# Side-chain swaps in a nanobody against an MqsR family toxin

The target is an MqsR family toxin from a type II toxin-antitoxin system of Pseudomonadota, possibly a single domain of the full protein.

Target sequence: MPVKRRPHHDLARVKAKFATTDTLEATSTAIRNARDLGYSLLDIVAAVQALQHRDFVKSETAHSPPNSKVWHDTYNLAWDERFLYLKFAGETLIDVVLTSFKEVNND

Starting binder, a 116-residue nanobody: QLQLVESGGGLVQAGGSMRLSCAASGSDADDIMGWHRQAPGKQRELVAAIIGEITLYDDSVKGRFTISRDNTKNTVYLQMNSLKVEDTAVYYCARYDLGTSRRYYWGQGTQVTVSS

A model of the two together, with the target as the first chain:
């Protein structure tokens, strides 16, 4: 179970890829969860641009289903008085997608 | 301590233009700055944001509104053209502190009223 202590997908390049609502690639689950929190696509883009290296949690290969080529980069972001869980999944920057955008369940 | 001071609001006829200003004393050039609006009975919504050189716009204002920043004056502007009655709202300048606090700071708001 490979886990890395730095992003597999370069953060600056992820931020560049997801810099507009037209270029935002997110799963329907991520978008729905954001909408349930009151966030539009514009809000998702703004939150991604707020990410910094210190928000990085872990990078690990996909588990469901297992795939050693697909890397999940997880971030926790303090945003708008919430503590958010963001996850980017893909093999490369070309196919990386925001797959999670939700509150961290810590209390 | 950061303070945000909006100015430039008022009454304008539909089709007109208006420029809002937000003086953000104590802000860092790398902070995310934005304009939100709140119409009566509605939730506050983000309409434009600027992050470094990246500008973001809600679809309802894209092509009509322009956000800009003058870092020498610590001031963020919202140029609003082709105004519509539905743009009527209180407009708030906001700053998201990318430092240790990671909090939103809000101005007091300025009323924009667009008459037909």

The site is largely helical, taking in target Ala19 and much of the stretch from Leu42 to Asp55, together with a strand and loop spanning Leu77 to Glu81. Numbering is sequential along each chain and follows no antibody scheme. All structures and outcomes described here are model predictions, and none comes from experiment.

## Trial 1: R102K

The starting design, which serves as the current lead, cannot be placed reliably on the toxin, so its contacts are unknown. The first swap replaces Arg102 in its CDR3 with lysine. The variant's affinity is estimated to be lower than the lead's. Its placement is also uncertain, but positive charge alone appears not to substitute for arginine.

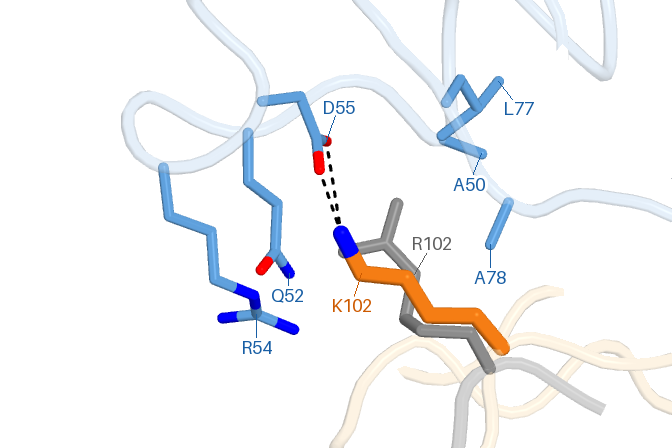
R102K, with the old side chain in gray, the new one in orange and target residues, including Arg54 and Asp55, in blue. The close-ups each come from a single predicted structure, whose polar contacts are dashed; a bond that most other predictions lack is treated as absent in the text.

## Trial 2: Y96F

This swap removes the hydroxyl from Tyr96 in CDR3. For predicted binding, Y96F is essentially inconsequential, and it is not carried forward. The hydroxyl seems dispensable in this poorly defined complex.

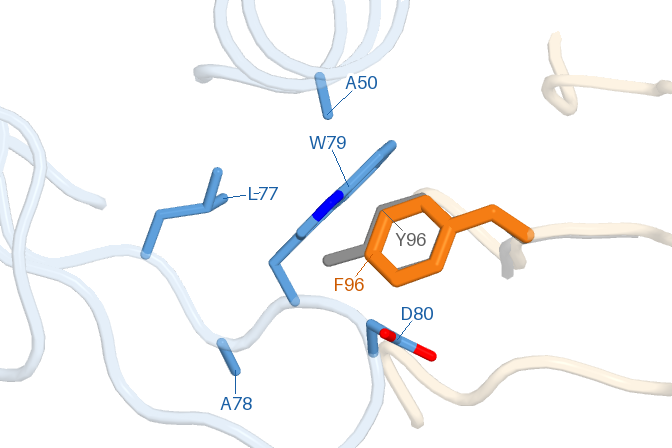
Y96F beside target Ala50 and Leu77 to Asp80.

## Trial 3: R102H

Binder Arg102 becomes histidine, which is shorter and mostly uncharged. In the model, R102H seems to hurt binding. Lost reach or charge could be responsible, though there are no dependable contacts to check.

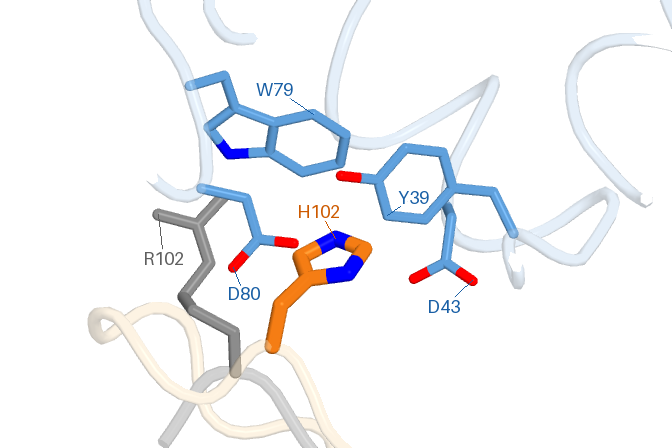
R102H, with the old binder laid onto the new pose, near target Tyr39, Asp43, Trp79 and Asp80.

## Trial 4: I32A

Ile32 in CDR1 is cut back to alanine. The estimated affinity falls below that of the current lead. The binding mode stays unresolved, so the loss of hydrophobic surface is only a possible cause.

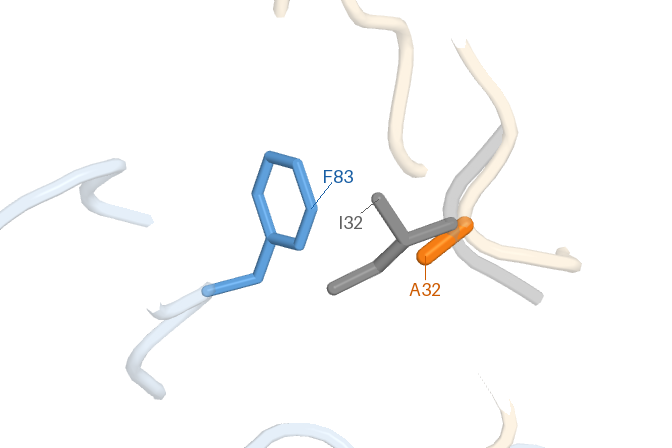
I32A near target Phe83, with the old binder superposed on the new pose.

## Trial 5: I51S

Ile51 in CDR2 gives way to a small, polar serine. For binding to the target, I51S is predicted to be harmful. The position may prefer nonpolar bulk, although neither complex is defined well enough to show why.

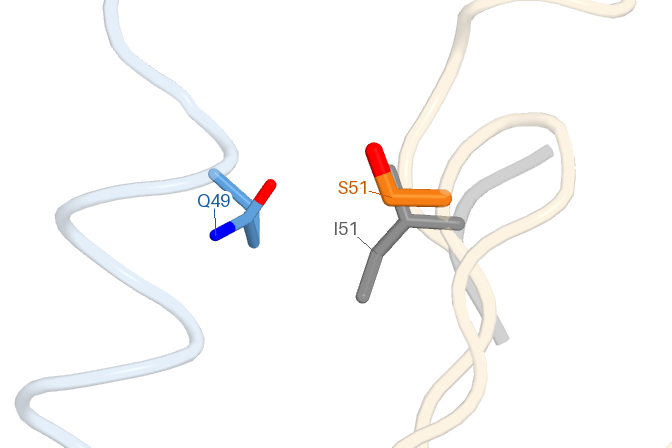
I51S beside target Gln49.

## Trial 6: I32V

Valine keeps the branching of binder Ile32 with one carbon fewer. The swap seems to weaken modelled binding. No trustworthy pose emerges, but this result and that for alanine suggest that isoleucine's full size matters.

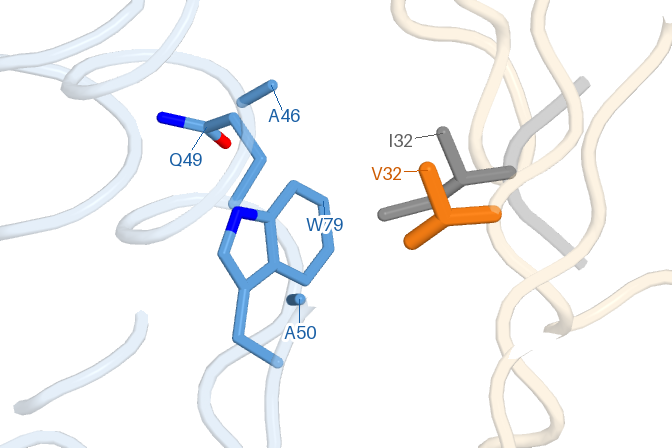
I32V among target Ala46, Gln49, Ala50 and Trp79.

## Trial 7: R102N

Binder Arg102 is exchanged for asparagine, a short, neutral amide. Affinity is computed to be lower than that of the current lead, which is still the starting design. The structures are too uncertain to supply a reason.

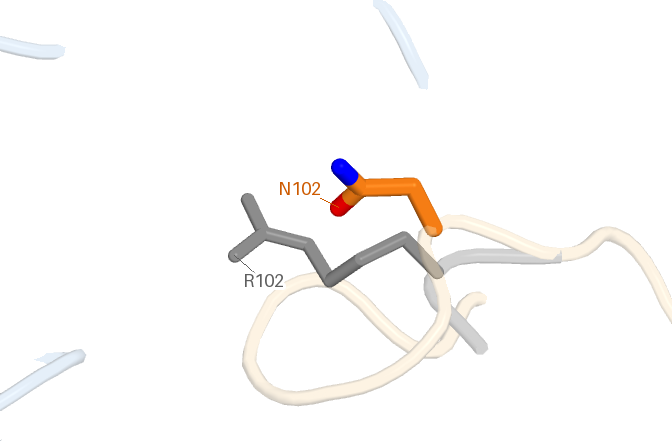
R102N, with the old binder laid onto the new pose and no target residue close enough to draw.

## Trial 8: Y104F

Tyr104 in CDR3, whose contacts are likewise unknown, loses its hydroxyl. For predicted binding, Y104F is highly beneficial, and the variant becomes the current lead.

The nanobody now adopts a well-defined pose, with Phe104 lying against target Trp79 and Asp80. A plain aromatic ring suits a tryptophan neighbour, and the hydroxyl may have been crowded there or buried without a hydrogen-bond partner.

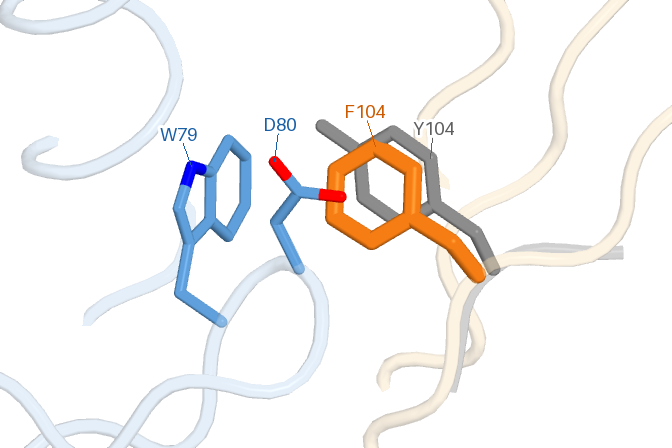
Y104F beside target Trp79 and Asp80.

## Trial 9: L56Y

In the new lead, Leu56 of CDR2 rests on target Leu42, Val45 and Ala46, and this trial makes it tyrosine. The swap seems to hurt modelled binding severely. The variant can no longer be placed with confidence, plausibly because this aliphatic helix face has no room for a long ring with a polar tip.

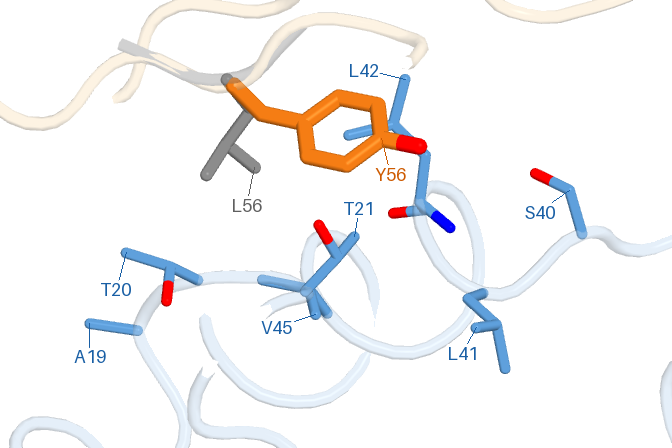
L56Y laid onto the earlier design's pose, near target residues including Ala19, Leu42 and Val45.

## Trial 10: R102N

Asparagine again replaces binder Arg102, now with Phe104 present. The arginine forms a salt bridge with target Asp55, hydrogen-bonds to the backbone of target Ala50, and lies against target Arg54 despite their like charges. The variant's affinity is estimated to be far below the current lead's. Its pose becomes uncertain, probably because asparagine lacks both the length and the charge to pair with Asp55.

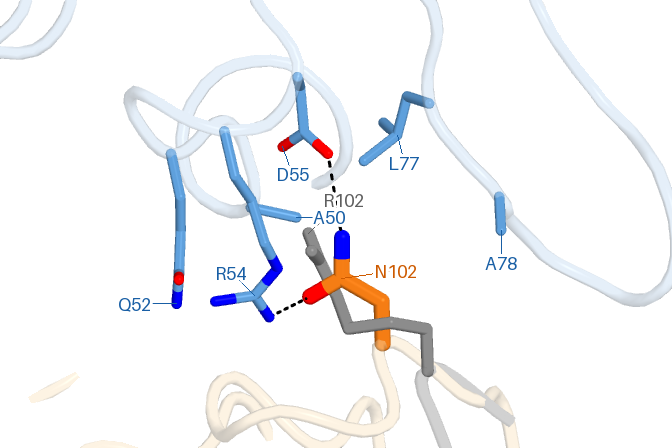
R102N near target Ala50, Gln52, Arg54 and Asp55.

## Trial 11: D58Y

Asp58 in CDR2, which only grazes target Leu42, becomes tyrosine. For binding, D58Y is predicted to be very harmful, and no reliable pose remains. So slight a contact does not explain the loss, although a bulky ring might crowd the edge of the interface.

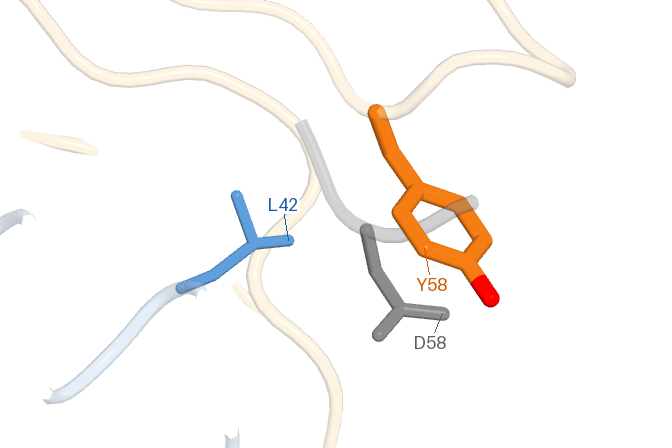
D58Y beside target Leu42.

## Trial 12: I32M/R102L

Binder Ile32, which sits against target Ala50 and Trp79, becomes methionine, while binder Arg102, the partner of target Asp55, becomes leucine. Together the swaps seem to damage predicted binding greatly. The complex loses its defined arrangement. Leucine cannot form the salt bridge, but the effects of the two swaps cannot be separated.

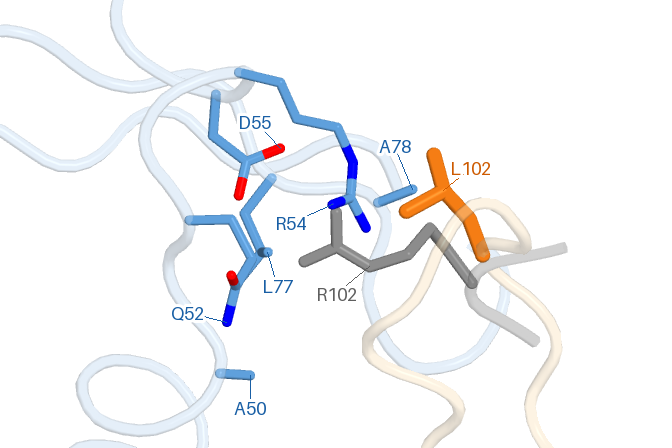
R102L near target Ala50, Arg54, Asp55 and Leu77.

## Trial 13: I54L/G99Q

Ile54 in CDR2, in marginal contact with target Ala19 and Gln49, becomes leucine. Gly99 in CDR3, whose backbone hydrogen-bonds to target Arg54, becomes glutamine. The variant's affinity is estimated to be higher than the current lead's, and both swaps are carried forward alongside Y104F.

Binder Leu54 now packs against target Gln49, Gln99 keeps the backbone bond, and the unchanged binder Leu98 gains contact with target Gln52. Leucine's different branching may fit the helix better, and replacing glycine may steady CDR3, but neither swap can be credited alone.

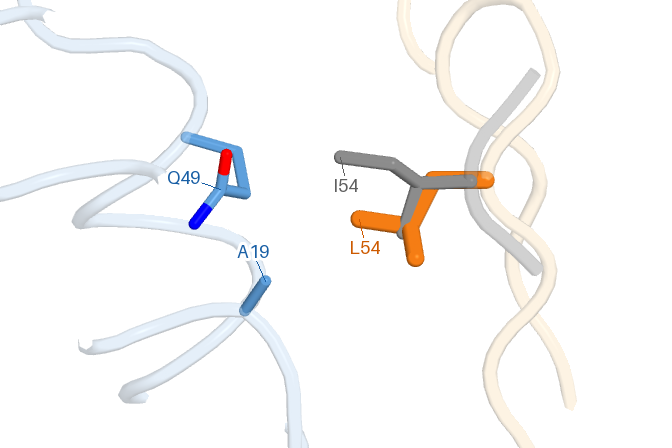
I54L beside target Ala19 and Gln49.

## Trial 14: R102W

Tryptophan replaces binder Arg102, which in this lead adds a hydrogen bond with target Gln52 to its earlier contacts. For computed binding, R102W is strongly detrimental. The model finds no convincing placement, suggesting that a large ring cannot stand in for arginine's charge and hydrogen bonds.

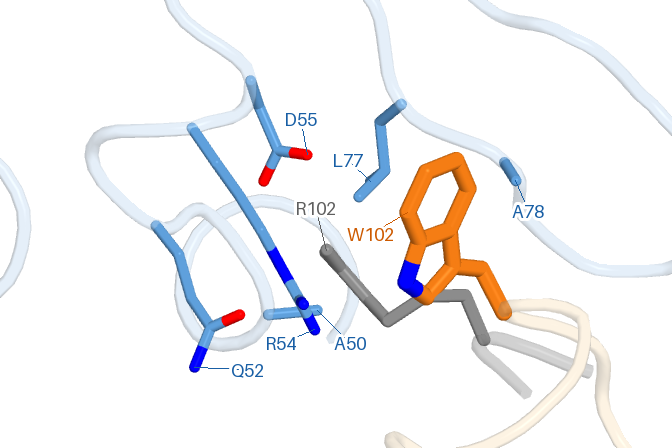
R102W laid onto the earlier design's pose, near target Gln52, Arg54 and Asp55.

## Trial 15: L98M

Leu98 in CDR3 touches target Ala50 and Gln52 and makes a backbone hydrogen bond to target Arg54. Here it becomes methionine. The swap seems to help modelled binding, and the variant takes over as the current lead.

Met98 retains those contacts and adds a backbone hydrogen bond to target Gln52. Its flexible, unbranched side chain may let the loop settle closer to the toxin.

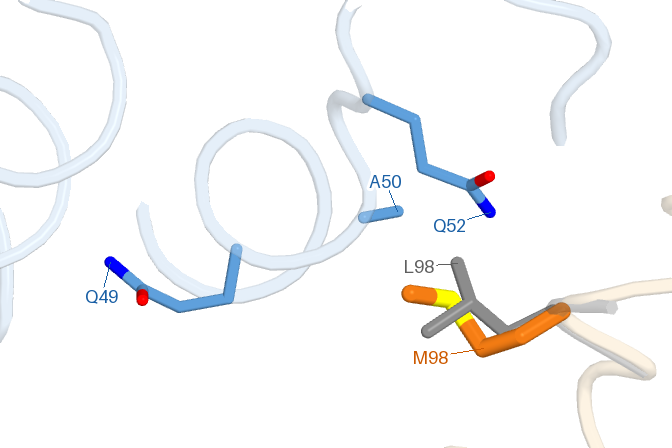
L98M beside target Gln49, Ala50 and Gln52.

## Trial 16: I32Q

Binder Ile32, still against target Ala50 and Trp79, is changed to glutamine. The estimated affinity is far lower than that of the current lead. The pose is no longer dependable, and a likely reason is the cost of burying a polar amide against a methyl group and an indole ring.

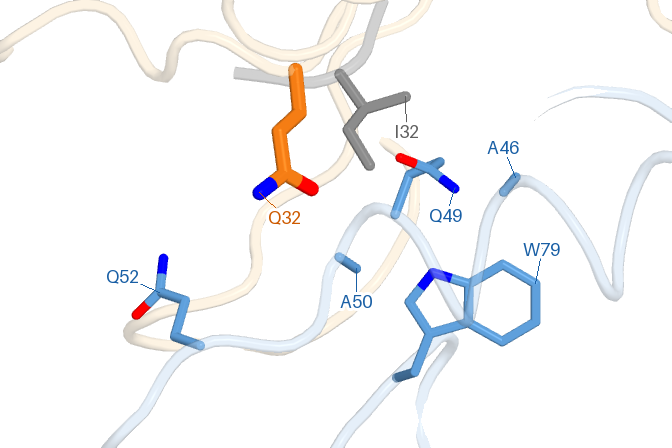
I32Q among target Ala46, Gln49, Ala50, Gln52 and Trp79.

## The I54L/L98M/G99Q/Y104F design

The best design of the series is the variant from trial 15. It is predicted to bind far better than the start, and its interface is modelled with confidence.

Final sequence: QLQLVESGGGLVQAGGSMRLSCAASGSDADDIMGWHRQAPGKQRELVAAIIGELTLYDDSVKGRFTISRDNTKNTVYLQMNSLKVEDTAVYYCARYDMQTSRRFYWGQGTQVTVSS

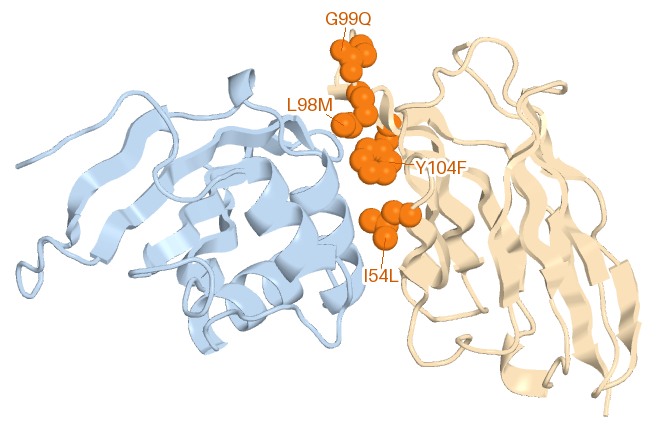
The whole final complex, with the target in pale blue, the binder in pale orange and the side chains that differ from the start as orange spheres.

## What the target wants from a binder

Around target Trp79 and Ala50, the predictions favor hydrophobic side chains. Phenylalanine at binder position 104 gives the largest predicted gain, and isoleucine at 32 is preferred to alanine, valine or glutamine. Binder Tyr96 shares this patch and hydrogen-bonds to the backbone of target Ala78, although its hydroxyl is tested only in the starting design, where it matters little.

Along the target helix from Leu42 to Gln49, the favored surface is aliphatic, made up of binder Ile51, Leu54, Leu56 and the untested framework residue Leu46. Near target Gln52, Arg54 and Asp55, the models favor backbone hydrogen bonds from binder positions 98 and 99, methionine at 98, and a salt-bridging arginine at 102. Binder Leu54 and Gln99 are supported only as a pair.

The predictions argue against tyrosine at binder positions 56, 58 and 104, serine at 51, smaller or polar residues at 32, and every replacement tried for Arg102, even lysine.